The target is a CoA-binding domain-containing protein from Brettanomyces.

Target sequence: MSAIKQFFSDKTHYFVVGASTQPEKYGNKVLKWYIDHELPVTPVNPNAETKIYGLPVLESLAEALKRHFDKDHPKISVSFVTPPKVSLREIQMVADISALTEIQSLWFQPGSCDDDVINFCECFGFSKEKGNLIDGECILVEGEEGLMK

Starting antibody Fv, numbered sequentially along each chain: VH: EVQLQESGPSLVKPSQTLSLTCSVTGDPVRFLQWSWIRKFPGNKLEYMGYIRRNGKKFYHPSLKSRISITRDTSKNQYYLQLNSVTTEDTATYYCARGFLDYWGQGTSVTVSS VL: DIVLTQSPATLSVTPGDSVSLSCRASQSVGQAFHWYQQKSHESPRLLIKYANILTSGIPSRFSGSGSGTDFTLSINSVETEDFGMYFCQQFKVHPFTFGGGTKLEIK

All structures and effects described here come from computational prediction, and none has been confirmed by experiment.

Trial 1 makes the substitution light p.Gln31Leu in CDR-L1, and predicted affinity stays about the same. The glutamine only grazes target Phe120 and Cys123, whereas leucine settles against Cys123. Elsewhere, heavy Phe99 loses its contact with target Phe124, so one nonpolar contact may simply be traded for another. The starting sequence remains the working design, the best so far and the basis for the next trial.

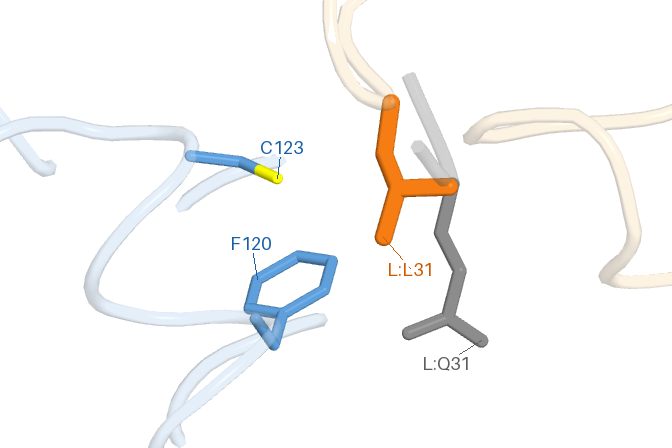
Light p.Gln31Leu beside target Phe120 and Cys123, with the old side chain in gray, the new one in orange and target residues in blue. Each close-up shows one of several predicted models, with close polar atoms joined by dashes; only those that persist from model to model count as bonds in the text.

Trial 2 combines heavy p.Leu32Asn in CDR-H1 with light p.Phe33Leu in CDR-L1, and the pair is computed to be favorable. Heavy Leu32 hardly reaches target Ile97. The asparagine rests against that residue and hydrogen bonds to target Ser98 and the backbone of target Asp96, a plausible use of a small amide where helix meets loop. Light position 33 makes no lasting target contact with either side chain.

The salt bridge from heavy Asp27 to target Lys66 disappears, as does a hydrogen bond from light Tyr50 to the target Asp96 backbone, but heavy Arg97 also ceases to hold its positive charge near that lysine. New polar contacts and reduced repulsion could explain the gain, although neither substitution can be credited alone. Both enter the working design.

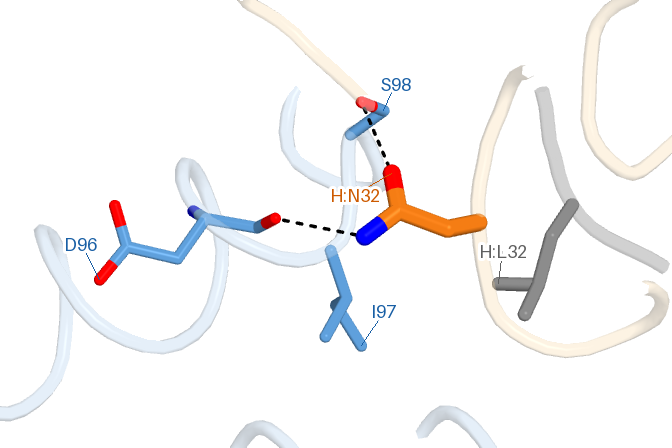
Heavy p.Leu32Asn with target Asp96, Ile97 and Ser98.

Trial 3 pairs light p.Gln31His in CDR-L1 with light p.Lys49Tyr in the framework. Predicted affinity falls sharply. In the working design, light Gln31 skims target Asn119, Phe120 and Cys123, while light Lys49 forms a salt bridge with target Asp96. The variant cannot be placed reliably on the target, so its contacts are unknown. Loss of the salt bridge is a reasonable suspect, since tyrosine has no positive charge, but the histidine may contribute too. Neither substitution is kept.

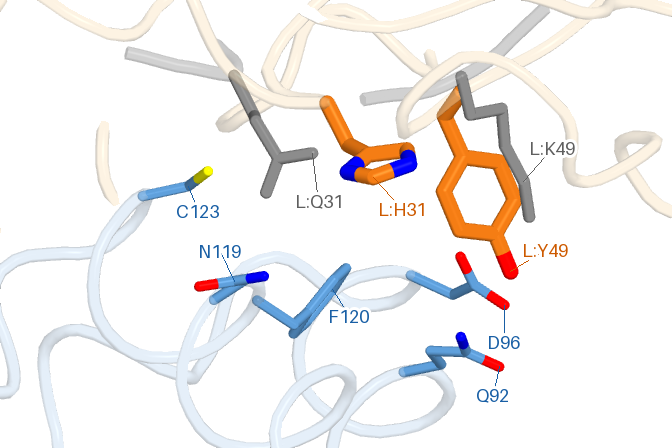
Light p.Gln31His and light p.Lys49Tyr with target Gln92, Asp96, Asn119, Phe120 and Cys123.

In trial 4, heavy p.Arg53Tyr in CDR-H2 is predicted to destabilize the complex greatly. The arginine lies along target Glu102 and pairs with its negative charge. With tyrosine, the prediction yields no trustworthy arrangement of the partners. An aromatic ring offers surface for packing but cannot replace an ion pair, which may account for the loss. Heavy Arg53 stays.

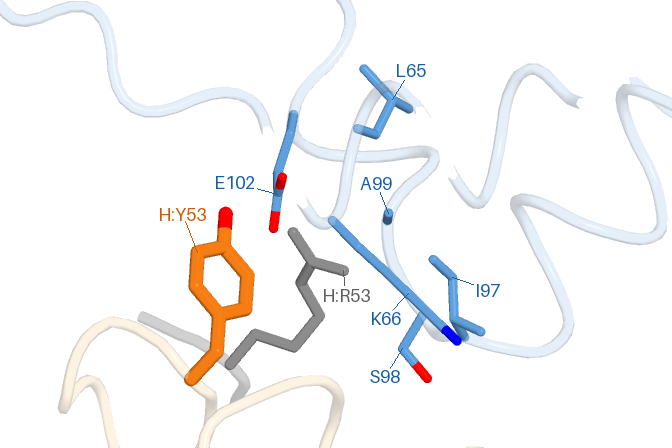
Heavy p.Arg53Tyr laid onto the earlier design's pose, with target Leu65, Lys66, Ile97, Ser98, Ala99 and Glu102.

Trial 5 introduces heavy p.Asn32Phe in CDR-H1, and the modelled interaction gets weaker. Phenylalanine keeps contact with target Ile97 and reaches target Lys66, but gives up the hydrogen bonds to target Ser98 and the Asp96 backbone. Its neighbor, heavy Phe31, shifts from target Lys66 to Phe69. A small polar residue seems to suit this position better than a large ring, which may compete with the ring next door. The working design retains asparagine.

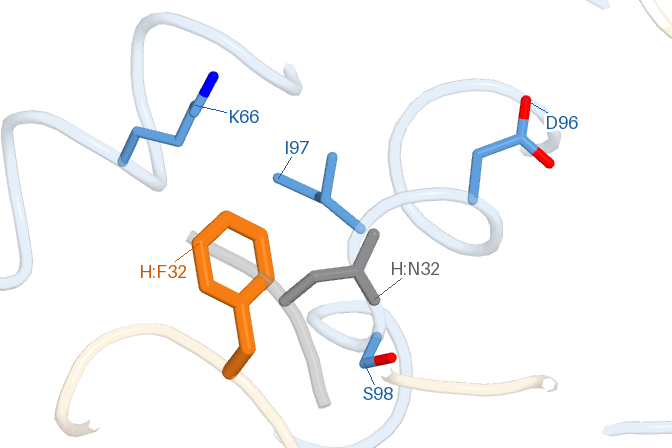
Heavy p.Asn32Phe with target Lys66, Asp96, Ile97 and Ser98.

Trial 6 tests heavy p.Phe31Gln, also in CDR-H1, which is computed to be unfavorable. The phenylalanine leans on target Lys66. Although lysine ends in a charge, most of its side chain is hydrocarbon and can lie against an aromatic face. Glutamine probably offers a poorer surface for this, though the variant's placement is too uncertain to show what it does. The substitution is dropped.

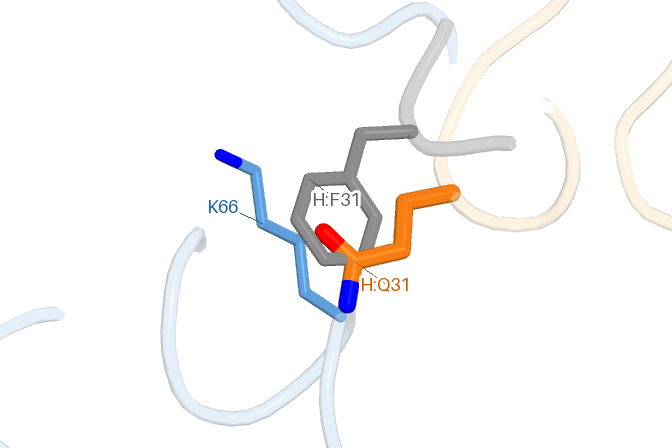
Heavy p.Phe31Gln with target Lys66.

Trial 7 brings light p.Gly30Met into CDR-L1, and predicted affinity rises. Glycine, lacking a side chain, has no consistent contact with the target, whereas methionine reaches the helical target residues Glu122 and Cys123. Its long, flexible, nonpolar chain appears to cover surface that was going unused. Light Tyr50 also regains its hydrogen bond to the target Asp96 backbone, while heavy Asn32 loses its bond to target Ser98. The methionine joins the working design.

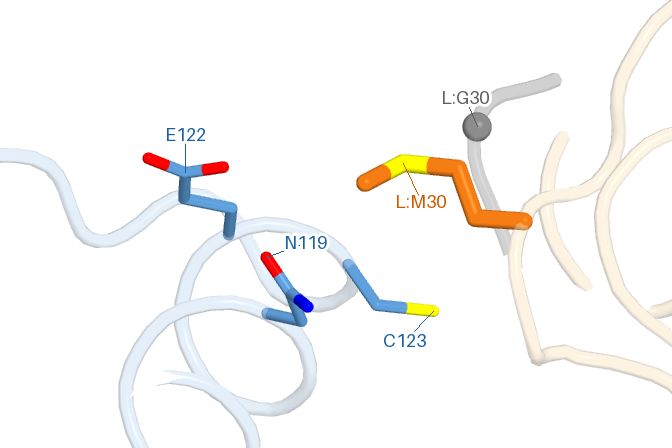
Light p.Gly30Met with target Asn119, Glu122 and Cys123.

Trial 8 applies heavy p.Arg53Tyr to this updated working design, where it is predicted to destabilize the complex. Here the arginine hydrogen bonds to the backbone of target Leu65, contacts target Ala99 and Glu102, and forms a salt bridge with the latter. Tyrosine sits against target Phe69 and Glu102 and offers the glutamate a hydrogen bond instead.

The surrounding contacts rearrange. Heavy Arg30 gains a salt bridge with target Asp70, and heavy Asn32 and Arg52 gain hydrogen bonds to target Ser98, while light Tyr50 loses its packing with target Ala95 and its bond to the Asp96 backbone. The gains apparently do not cover the losses, and arginine is retained.

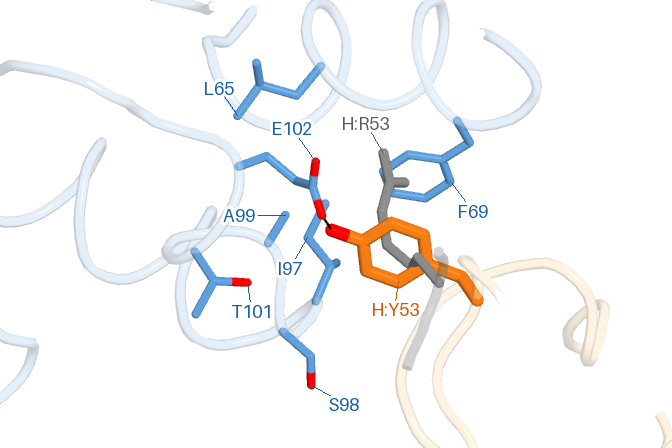
Heavy p.Arg53Tyr with target residues including Leu65, Phe69, Ala99 and Glu102.

In trial 9, light p.Ala32Leu in CDR-L1 leaves the modelled interaction essentially unchanged. Alanine just brushes target Cys123, and the larger leucine fits against both Cys123 and Phe124. However, light Phe91 loses contact with target Phe124, and heavy Arg53 loses its bond to the target Leu65 backbone. As in trial 1, a new nonpolar contact seems to displace an existing one. The working design keeps alanine.

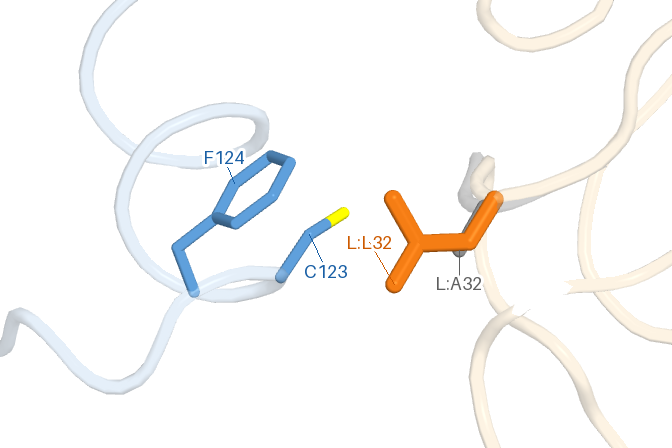
Light p.Ala32Leu with target Cys123 and Phe124.

Trial 10 makes heavy p.Arg30Tyr in CDR-H1, and predicted affinity falls. The arginine has only a glancing contact with target Phe69, and tyrosine finds no regular partner. Heavy Asn32 recovers its hydrogen bond to target Ser98, while heavy Arg53 picks up target Phe69 and lets go of the Leu65 backbone. The direct contacts do not explain the decline, which may arise indirectly. The substitution is set aside.

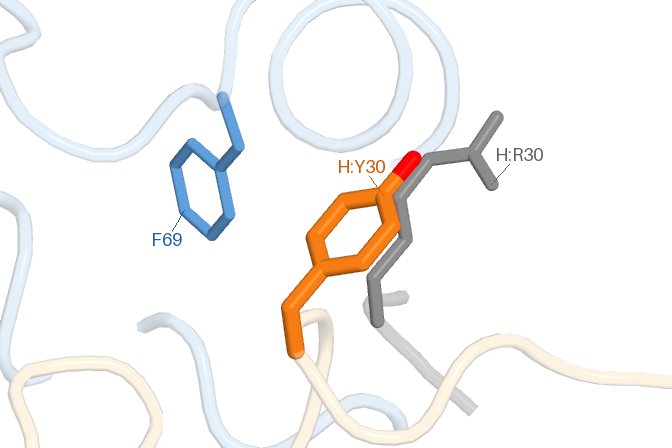
Heavy p.Arg30Tyr with target Phe69.

With heavy p.Phe31Lys in trial 11, the modelled interaction gets much weaker. The CDR-H1 ring that rests on target Lys66 is removed, and no dependable structure of the complex emerges. A lysine here could bring like charges together as well as sacrificing packing. That inference would fit the larger penalty than with neutral glutamine, although the two were tested on different working designs. Heavy Phe31 remains.

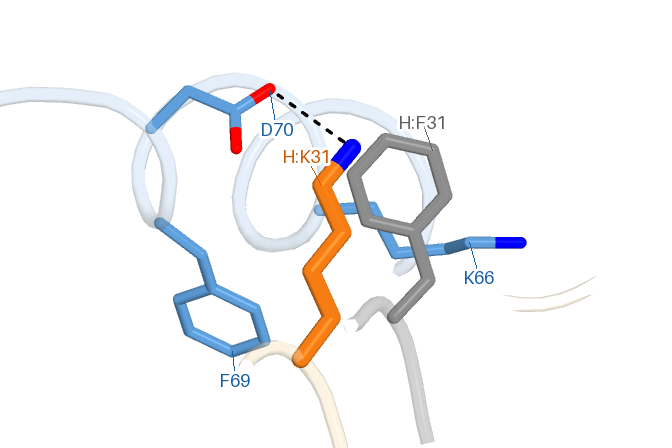
Heavy p.Phe31Lys with target Lys66, Phe69 and Asp70.

Trial 12 tests heavy p.Arg53Val in CDR-H2, and the substitution is computed to be unfavorable. The short valine touches target Phe69 but makes none of the arginine's contacts with target Leu65, Ala99 or Glu102. Heavy Arg52 takes over the salt bridge to target Glu102 and hydrogen bonds to target Thr101, and heavy Arg30 pairs with target Asp70. Together with the tyrosine results, this suggests that position 53 benefits from arginine's combination of reach, charge and hydrogen bonding, which a neighboring charge does not fully replace. The working design is unchanged.

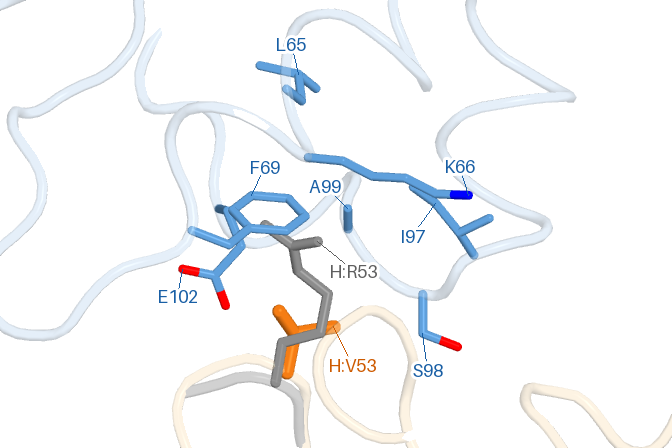
Heavy p.Arg53Val with target residues including Leu65, Phe69, Ala99 and Glu102.

In trial 13, light p.Phe91Tyr in CDR-L3 is predicted to destabilize the complex. Either ring contacts target Phe124, but the added hydroxyl gains no hydrogen bond to the target, and heavy Phe99 loses its contact with target Ser98. A polar group may be costly to accommodate beside this nonpolar patch, though the contacts leave the cause open. Phenylalanine is kept.

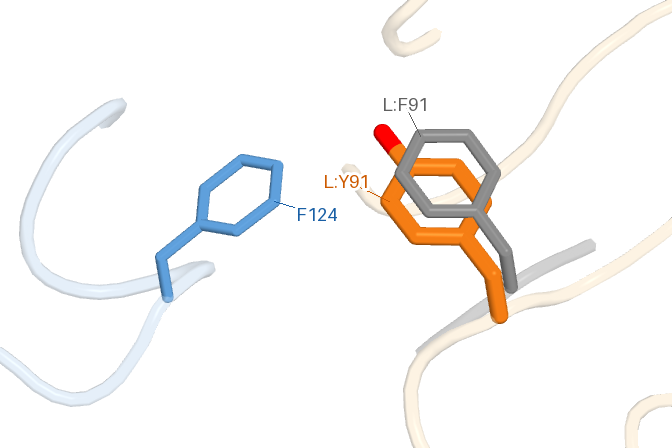
Light p.Phe91Tyr with target Phe124.

Trial 14 makes heavy p.Phe99Ile in CDR-H3, and predicted affinity rises sharply. Phenylalanine lies against target Ser98, whereas isoleucine lies against target Asp96, the residue also engaged by light Lys49 and Tyr50. Heavy Arg53 stops packing against target Glu102 but keeps the salt bridge. The smaller, branched side chain may let the partners fit more snugly around Asp96, although so modest a change in contacts does not fully explain the size of the gain. The substitution is carried forward.

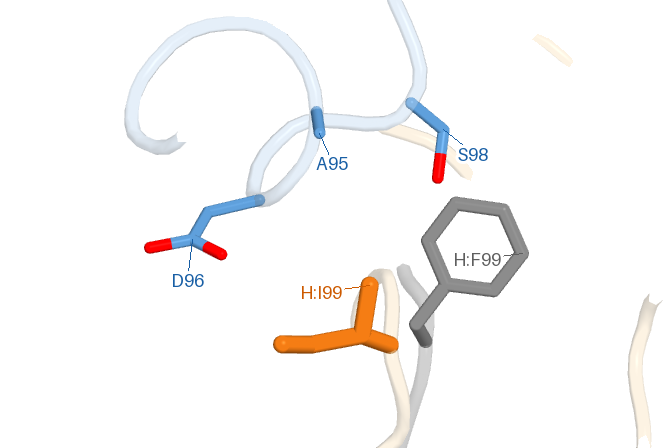
Heavy p.Phe99Ile with target Ala95, Asp96 and Ser98.

The best design overall carries heavy p.Leu32Asn, heavy p.Phe99Ile, light p.Gly30Met and light p.Phe33Leu. Its predicted affinity is far above that of the starting design, and its interface is modelled with confidence.

Final sequence: VH: EVQLQESGPSLVKPSQTLSLTCSVTGDPVRFNQWSWIRKFPGNKLEYMGYIRRNGKKFYHPSLKSRISITRDTSKNQYYLQLNSVTTEDTATYYCARGILDYWGQGTSVTVSS VL: DIVLTQSPATLSVTPGDSVSLSCRASQSVMQALHWYQQKSHESPRLLIKYANILTSGIPSRFSGSGSGTDFTLSINSVETEDFGMYFCQQFKVHPFTFGGGTKLEIK

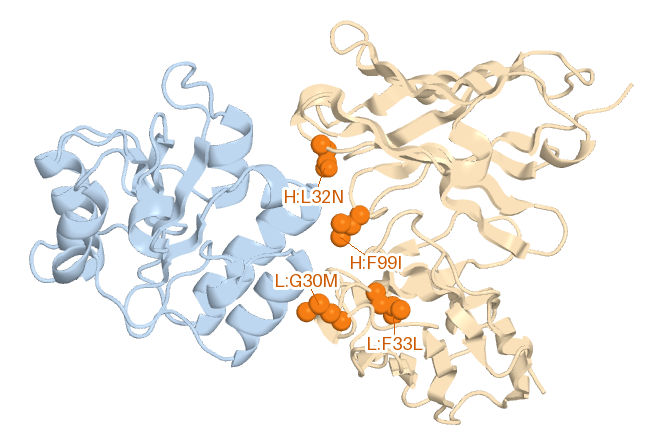
The whole final complex, with the target in pale blue, the binder in pale orange and the side chains that differ from the start as orange spheres.

Against this target, the predictions favor positive charges facing its acidic residues: heavy Arg53 at target Glu102, where it also reaches the Leu65 backbone, and light Lys49 at target Asp96, though the lysine was changed only as part of a pair. Along target Asp96 to Ser98, they favor moderately sized side chains over phenylalanine, with isoleucine at heavy 99 and asparagine at heavy 32. Phenylalanine is preferred at heavy 31, against target Lys66, and at light 91, against target Phe124, while a flexible methionine at light 30 extends the interface over target Glu122 and Cys123. Light Tyr50 links target Ala95 and Asp96 with Phe120 and Phe124, and heavy Gln33, heavy Arg52, light Ile53 and light Lys92 add further contacts, but alternatives at these positions are untested.

The predictions disfavor trading heavy Arg53 for tyrosine or valine, putting a polar or positive side chain at heavy 31, and placing tyrosine at light 91 or heavy 30. They show no benefit from leucine at light 31 or 32, where new packing comes with the loss of contacts elsewhere.